The target is the phosphohistidine phosphatase SixA from Desulfacinum: MRVYLMQHARPVPKEENPAQPLSPQGVGDAEAMGSRLAAAGVCPDVLFHSPKERAKETARIVREKLGGSGRMVERDDLAPLADPGSVLADLEAASGECLVVGHLPHLARLATRLLTGGLRDEPPLVKFEQGAVLCLVRDGEVWKVAWMLTPQWAAKA

The starting binder is a nanobody: QVQLVESGGGLVQAGGTLKLSCAASGSISSFETMAWYRQAPGKQRELVASINRDDHTFYADSVKGRFTISKDNAENTLYLRMNSLKPEDTAVYYCKAAEVLEGRYVQYWGQGTQVTVSS

Predicted starting complex, target first:
Amino acid sequence: MRVYLMQHARPVPKEENPAQPLSPQGVGDAEAMGSRLAAAGVCPDVLFHSPKERAKETARIVREKLGGSGRMVERDDLAPLADPGSVLADLEAASGECLVVGHLPHLARLATRLLTGGLRDEPPLVKFEQGAVLCLVRDGEVWKVAWMLTPQWAAKA
Amino acid sequence: QVQLVESGGGLVQAGGTLKLSCAASGSISSFETMAWYRQAPGKQRELVASINRDDHTFYADSVKGRFTISKDNAENTLYLRMNSLKPEDTAVYYCKAAEVLEGRYVQYWGQGTQVTVSS
């Protein structure tokens, strides 16, 4: 079973728009990432995203590129400073594949806690960047990194 | 608004058995997940066991083989049967449920029930 952890794509600066929607580059990055995930056969049953506009827009664009089949579900506990425990519990119990669009530091803490079997979430084991996707695979009772893709790599393929 | 009320906690000797119940104020058949968490004094709350809508279960390593999570949709109740209890199992046990309402993930928590395991 696989889980995909994605940091939202690049937003406009807060000074330009306090809601921080995706910048034109962020939209392009989300589209390129979505296309590469589609080509890889990624088909999540659900796309979780935080209430932040940049996360919601990233999830929407990726979902459209994946063929529009996964449910979009908004979660308050994906906020940048939220405790990862609740999301972690749901990913551990999941019967289907999830794509999560979140923020730092939360996403890095979540990834580290999955990779360490719940033992710790600091220091982070994964360096995210905006628009990057980490794929984790459950192997028995442990999670392992399958791959990580960044917008730079998605554009150059 | 769903309310969750835990019961069945208490004092038990090591090696004993307890069965916790979590009664929901509404139907549980539509919940995405239900779970038991616990928090010992001075420690962070930790997942004990969870069950999803498809009856897929997960257990923390510390309780695997000793605890069994189950639910009864007709009685709108979540259970945790705890066998071979150890002093390390002493904690407040919390019930959690979650559902999706209009595209939003909504979580509900009970007030907790104390479990104390004496040696």
């Amino acid at each position: 079973m696989r889980v995909y952890l994605m940091q939202h794509a690049r937003p406009v600066p807060k000074e330009e728009n306090p809601a921080q929607p995706l910048s034109p580059q962020g939209v392009g990055d989300a589209e390129a990432m979505g296309s590469r995930l589609a080509a890889a056969g990624v088909c999540p049953d659900v796309l979780f995203h935080s209430p932040k506009e940049r996360a919601k827009e990233t999830a929407r664009i990726v979902r459209e590129k994946l063929g529009g089949s996964g449910r979009m579900v908004e979660r308050d506990d994906l906020a940048p400073l939220a405790d990862p425990g609740s999301v972690l519990a749901d990913l551990e119990a999941a019967s289907g594949e999830c794509l999560v669009v979140g923020h730092l530091p939360h996403l890095a803490r979540l990834a580290t806690r999955l990779l360490t079997g719940g033992l710790r979430d600091e220091p982070p084991l994964v360096k995210f960047e905006q628009g990057a996707v980490l794929c984790l695979v459950r192997d028995g009772e442990v999670w392992k990194v399958a791959w990580m893709l960044t917008p730079q790599w998605a554009a150059k393929a | 608004q769903v309310q969750l009320v835990e019961s069945g906690g208490g004092l038990v000797q090591a090696g004993g058995t307890l069965k916790l119940s979590c009664a929901a104020s509404g139907s549980i058949s539509s919940f995405e997940t239900m779970a038991w968490y616990r928090q010992a004094p001075g420690k962070q709350r930790e997942l004990v066991a969870s069950i999803n809508r498809d009856d897929h279960t997960f257990y923390a390593d510390s309780v695997k083989g000793r605890f069994t999570i189950s639910k009864d949709n007709a009685e709108n109740t979540l259970y945790l049967r705890m066998n071979s209890l150890k002093p390390e199992d002493t904690a407040v046990y919390y019930c959690k449920a979650a559902e999706v309402l209009e595209g939003r993930y909504v979580q509900y928590w009970g007030q907790g029930t104390q479990v104390t395991v004496s040696s």

Residues are numbered sequentially along each chain. The nanobody's CDR3 lies along a target strand at Val73 and Glu74, while its CDR2 and framework cover a target helix bearing Ala89, Glu92 and Ala93. All structures and outcomes here are computed, and none has been checked by experiment. Each mutant is compared with the baseline, the best design so far.

What does Ser50→Ile + His56→Tyr + Lys96→Gln do? Predicted affinity is higher, and this mutant becomes the baseline. In CDR2, Ser50 only grazed the target's Ala89 and Ala93, whereas isoleucine packs against both, a natural match for their methyl groups. Tyr56 trades histidine's hydrogen bond with the target's Ala93 backbone for one with Arg138. In CDR3, Gln96 gives up lysine's bonds to the target's Ser86 and Asp90, so the CDR2 gains may outweigh a loss.

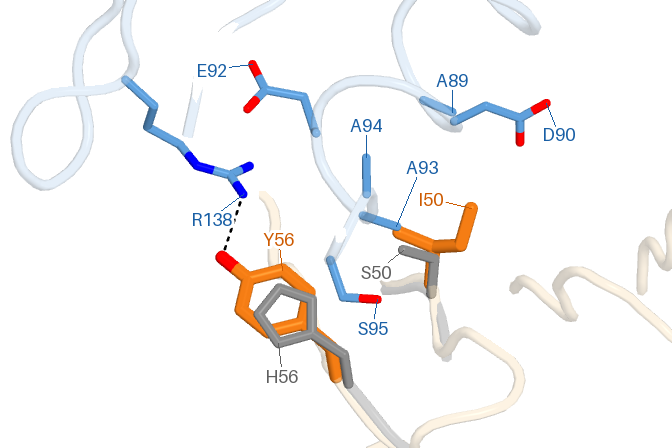
His56→Tyr and Ser50→Ile near Ala89, Ala93 and Arg138, with old side chains gray, new ones orange and target residues blue. In every panel, a dashed line is a polar contact in that particular model; the discussion ignores those that don't recur across predictions.

How about Tyr56→Glu + Gly103→Ile? The modelled interaction gets much weaker, with no reliable pose. Tyr56 had rested on the target's Ala93, and CDR3's Gly103 made a backbone hydrogen bond with the target's Glu74. Branched isoleucine may not fit the shape glycine adopts, though losing the ring could also matter.

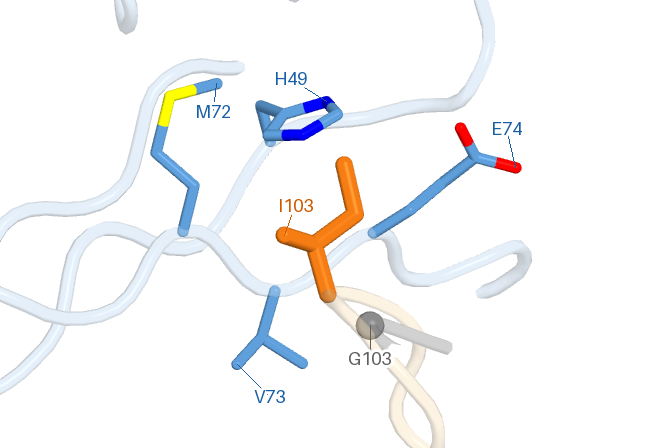
Gly103→Ile laid onto the baseline pose, beside the target's Val73 and Glu74.

What happens with Ile50→Tyr + Gly103→Arg + Tyr105→Lys? Predicted affinity is far lower, and the complex cannot be modelled confidently. Besides enlarging positions 50 and 103, this removes a CDR3 tyrosine that packs against and hydrogen-bonds to the target's Arg75 and Asp90. Lysine could suit the aspartate but might repel the arginine.

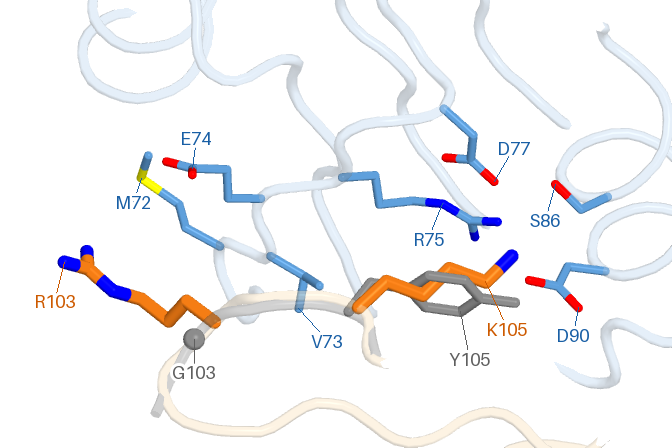
Tyr105→Lys and Gly103→Arg laid onto the baseline pose, near the target's Glu74, Arg75 and Asp90.

And Asn52→Asp + Asp54→Glu, in CDR2? The pair is expected to hurt badly, leaving no dependable pose. Both original residues hydrogen-bond to the target's Ser95, and Asn52 also bonds to the backbone of its Ala93. Aspartate lacks asparagine's hydrogen-bond donor, and added negative charge may be unwelcome on this largely acidic surface.

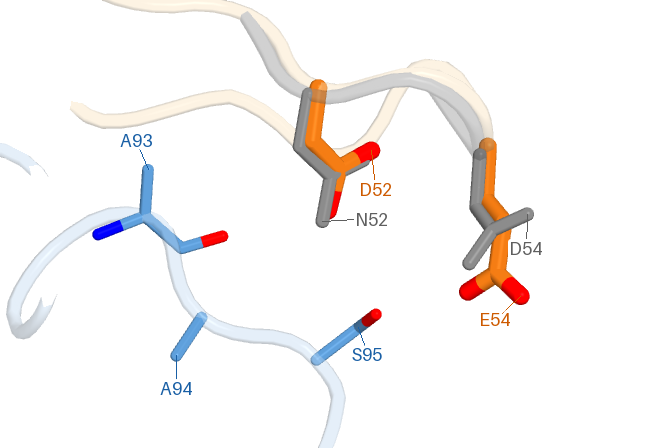
Asn52→Asp and Asp54→Glu laid onto the baseline pose, by the target's Ala93 and Ser95.

Where does Asp54→Gln + Phe58→Ile + Tyr105→His lead? It is predicted to weaken binding sharply, and the binder's placement is uncertain. CDR2's Phe58 had packed on the target's Glu92. Histidine keeps a ring at 105, but a smaller, more polar one that may not span the target's Arg75 and Asp90.

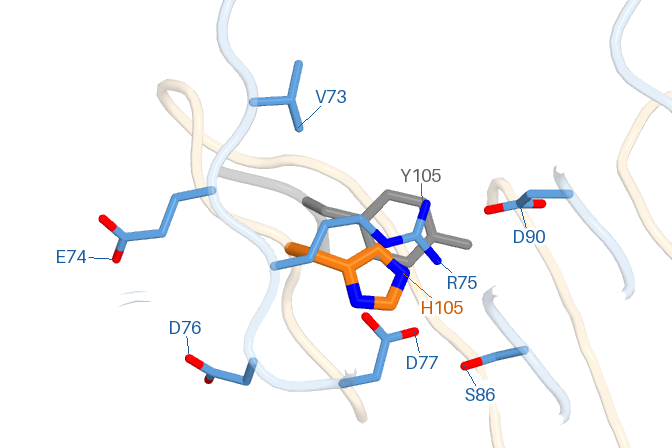
Tyr105→His near the target's Glu74, Arg75 and Asp90.

What comes of Phe58→Trp + Arg104→Lys? Predicted affinity is much lower. Tryptophan still packs on the target's Glu92 and adds a hydrogen bond to it. In CDR3, lysine forms a salt bridge with the target's Asp76, where arginine paired with Glu74. These reasonable-looking contacts do not explain the drop.

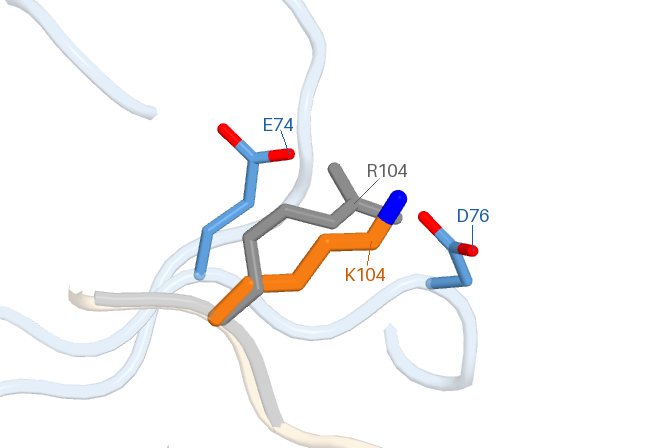
Arg104→Lys with the target's Glu74 and Asp76.

How does Tyr56→Arg + Phe58→Asp + Val100→Tyr fare? The modelled interaction gets far weaker. Arg56 hydrogen-bonds to the target's backbone at Glu92 and Ala94 but sits near its Arg138, while Asp58 faces its Glu92. Repulsion between like charges probably outweighs the wider packing of CDR3's Tyr100, which touches the target's Phe48, Arg71 and Val73 where valine met only Val73.

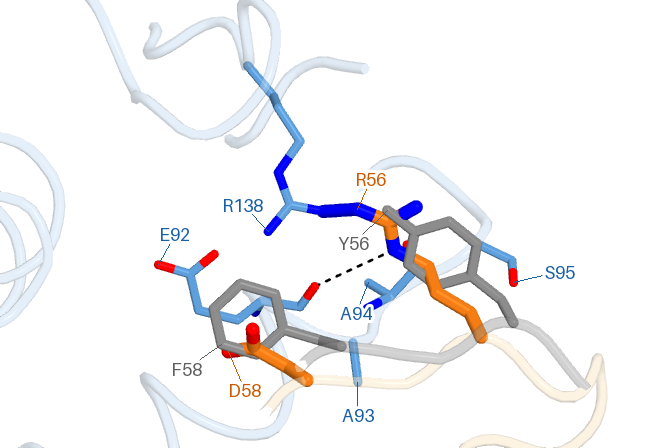
Tyr56→Arg and Phe58→Asp near the target's Glu92, Ala94 and Arg138.

What about Phe58→Lys + Gln107→His? Predicted affinity is about the same, so the baseline stays. Lysine keeps the packing on the target's Glu92 and forms salt bridges with Glu92 and Glu141. CDR3's position 107 touches the target only lightly either way, though the binder's Tyr105 now also packs on the target's Phe48 and Val73. Exposed salt bridges often gain little over contact with water, which may apply here.

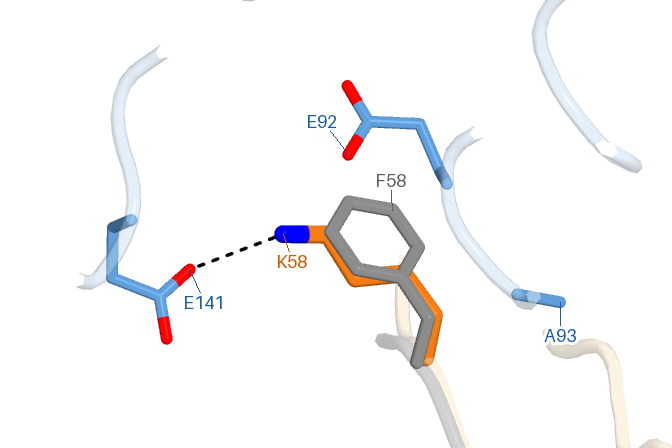
Phe58→Lys beside the target's Glu92 and Glu141.

What is the effect of Ile50→Gly + Arg104→Lys? It is expected to hurt a great deal. Glycine has no side chain to cover the target's Ala89 and Ala93, so that packing disappears, a plausible cause. Lys104 again pairs with the target's Asp76 instead of Glu74, and may share the blame.

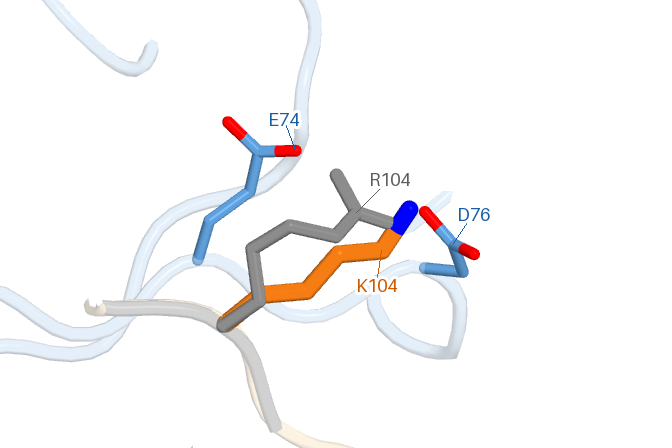
Arg104→Lys near the target's Glu74 and Asp76.

How does the complex respond to Glu32→Asp + Tyr56→Ile + Arg104→Gln? The modelled interaction gets weaker. In CDR1, the shorter aspartate loses the salt bridge to the target's Arg71. Ile56 packs on the target's Ala93 and Ser95 but cannot hydrogen-bond to Arg138, and neutral Gln104 touches the target's Glu74 without a salt bridge. Any of these polar losses could contribute.

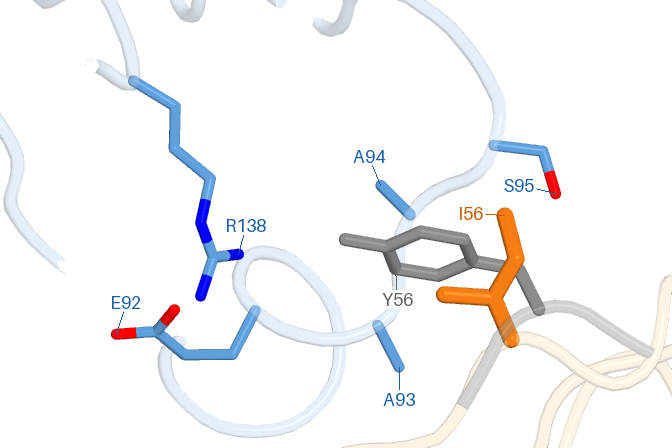
Tyr56→Ile near the target's Ala93, Ser95 and Arg138.

What does Asp54→Ser + Phe58→Ile + Tyr105→Trp bring? Predicted binding is essentially unchanged. Tryptophan keeps the hydrogen bonds to the target's Glu74 backbone and Asp90, and spreads onto its Phe48 and Val73. That may offset CDR2's lost bonds to the target's Ser95. Ile58 still packs on the target's Glu92, suggesting that the earlier Ile58 mutant suffered from Gln54 or His105.

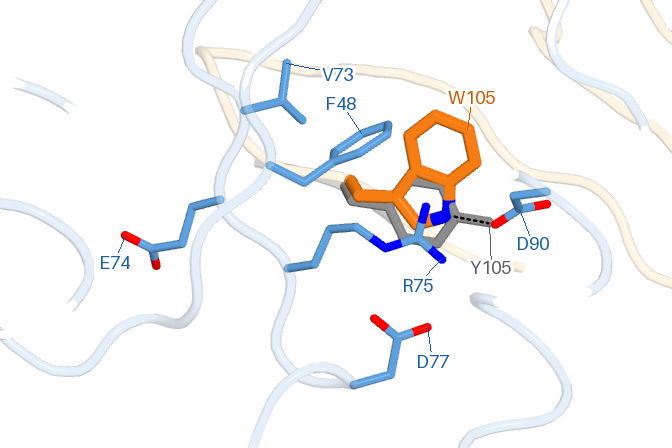
Tyr105→Trp among the target's Phe48, Val73, Arg75 and Asp90.

And Arg104→Gln + Tyr105→Leu? Predicted affinity is far lower, and no convincing pose emerges. The mutations remove both the charge that paired with the target's Glu74 and the ring that lay against its Arg75 and Asp90. An earlier Gln104 mutant kept its pose, so leucine, hydrophobic but not flat, is the likelier culprit.

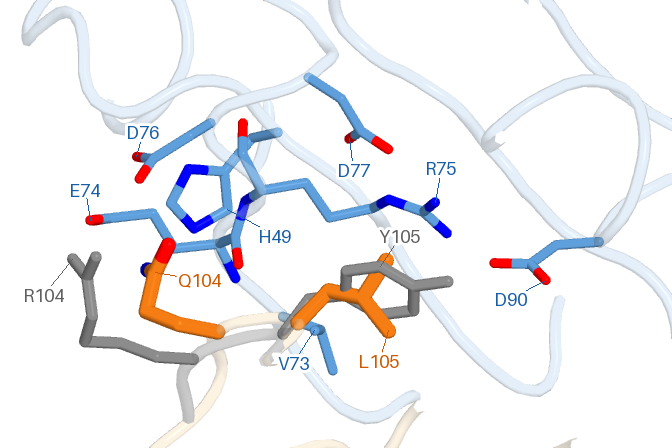
Tyr105→Leu and Arg104→Gln laid onto the baseline pose, near the target's Glu74, Arg75 and Asp90.

What follows from Phe58→Val + Arg104→Lys + Tyr105→Phe? The modelled interaction holds roughly steady. Phenylalanine keeps the backbone bond to the target's Glu74 and the packing on Arg75, suggesting that the ring matters more than the hydroxyl. Val58 packs on the target's Glu92 and Ala93, though CDR2 loses its bonds to Ser95. Lys104 merely rests against the target's Glu74, so lysine there is not always costly.

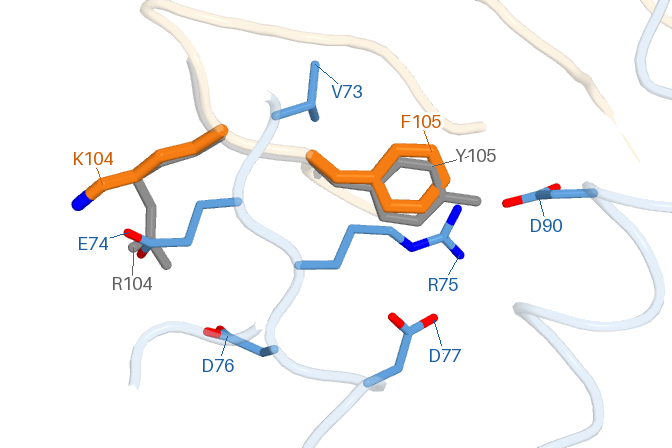
Tyr105→Phe and Arg104→Lys beside the target's Glu74 and Arg75.

How about Phe58→Tyr + Tyr105→Gln + Gln107→Ser? This is predicted to weaken binding greatly, with no trustworthy pose. Position 58 only gains a hydroxyl, and Gln107 had little contact to lose. Suspicion falls on Gln105, which can hydrogen-bond but offers no ring to the target's Arg75.

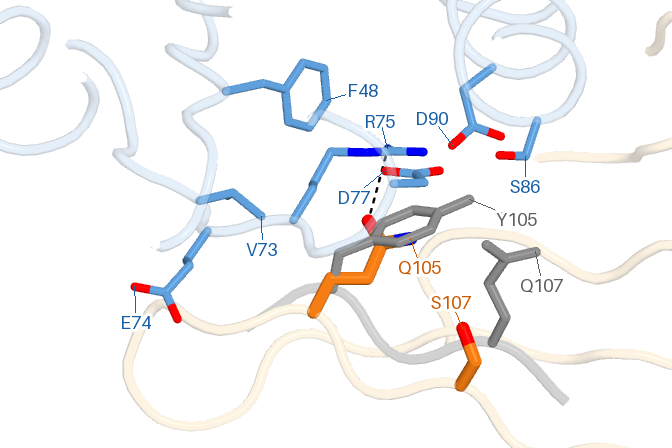
Tyr105→Gln and Gln107→Ser near the target's Arg75, Asp77 and Asp90.

What happens with Ile50→Val + Val100→Ala + Gly103→Lys? The modelled interaction gets much weaker, and the pose is unresolved. The smaller side chains offer less to the target's Ala89, Ala93 and Val73. Every mutant replacing Gly103 has also lacked a reliable pose, hinting that backbone pairing with the target's Glu74 favors glycine.

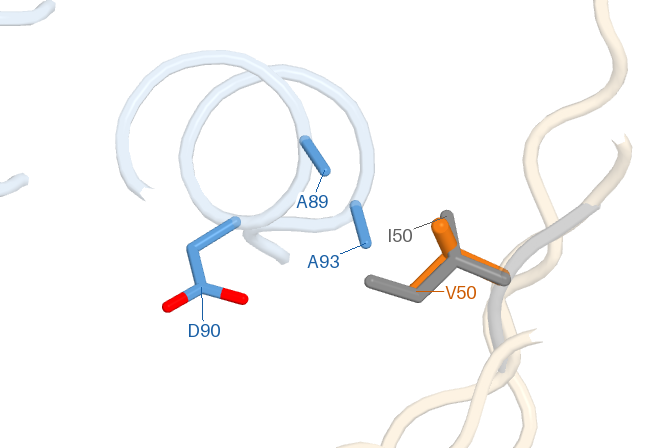
Ile50→Val laid onto the baseline pose, by the target's Ala89 and Ala93.

Where does Phe58→Asp + Tyr105→Val leave things? Predicted affinity falls steeply, and the binder cannot be placed with confidence. Aspartate would again bring a negative charge toward the target's Glu92, and valine is probably too small to replace the ring against its Arg75 and Asp90.

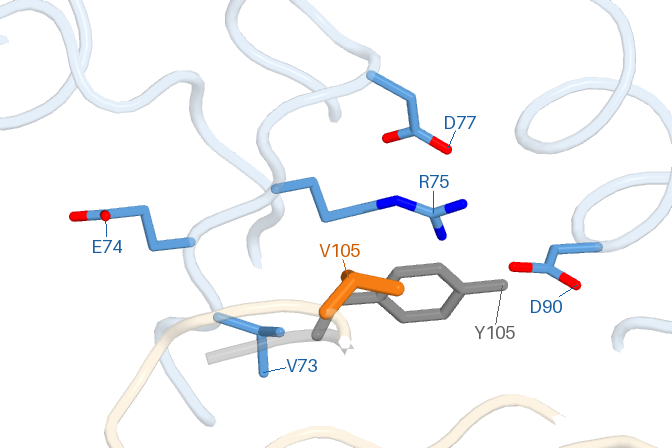
Tyr105→Val laid onto the baseline pose, near the target's Arg75 and Asp90.

What does Asp54→Asn + Gln107→His do? It is predicted to strengthen binding, and becomes the new baseline. Asparagine keeps the hydrogen bond to the target's Ser95 while shedding a negative charge, and the binder's Asp61 no longer sits close to the target's Glu141. His107 only brushes the target, but, as in the earlier His107 mutant, the binder's Tyr105 gains packing on the target's Phe48 and Val73. Histidine may help indirectly, though neither mutation was tried alone.

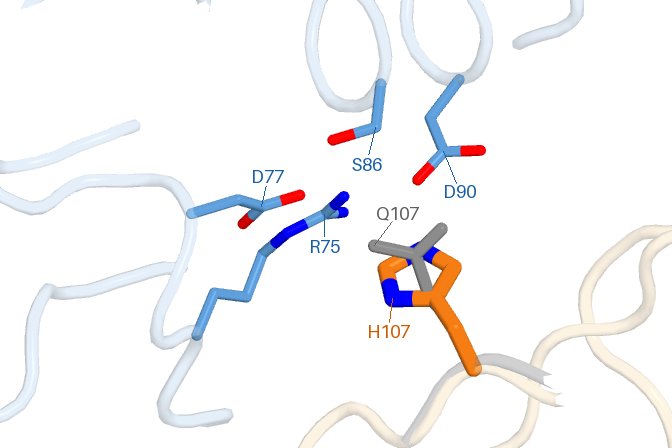
Gln107→His near the target's Arg75, Asp77 and Ser86.

The best design overall carries Ser50→Ile + Asp54→Asn + His56→Tyr + Lys96→Gln + Gln107→His. Its interface is confidently modelled, and its predicted affinity is far higher than at the start: QVQLVESGGGLVQAGGTLKLSCAASGSISSFETMAWYRQAPGKQRELVAIINRNDYTFYADSVKGRFTISKDNAENTLYLRMNSLKPEDTAVYYCQAAEVLEGRYVHYWGQGTQVTVSS

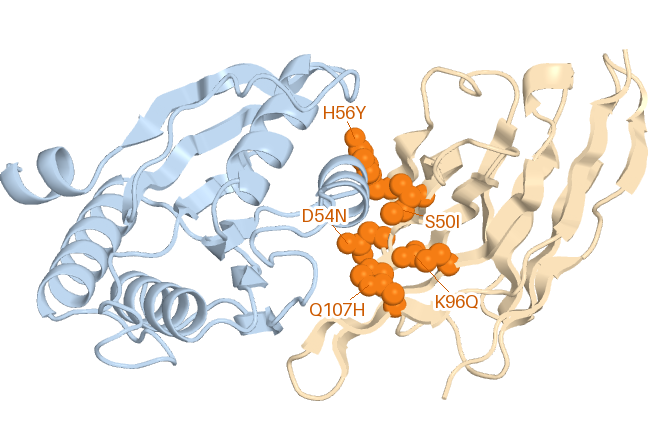
The final complex, with the target pale blue, the binder pale orange and side chains that differ from the start as orange spheres.

Along the target's strand, the predictions favor a binder whose CDR3 pairs its backbone with Glu74, keeping glycine at 103 and a large aromatic at 105. Tyrosine, tryptophan and phenylalanine all appear tolerated at 105, while every mutant with histidine or a non-aromatic residue there fared much worse. The binder's Arg104 suits the target's Glu74 and Asp76, its Val100 covers Val73, and its Glu32 has the reach for Arg71.

Over the helix, the predictions favor isoleucine at binder position 50 to cover the target's Ala89 and Ala93, tyrosine at 56 to reach Arg138, and neutral asparagines at 52 and 54 beside Ser95. Position 58 is more forgiving, accepting phenylalanine, isoleucine, valine or lysine. They argue against aspartate there, facing the target's Glu92, against arginine next to its Arg138, and against shrinking the hydrophobic contacts. Because the mutations always came in groups, these preferences are inferred from patterns across mutants.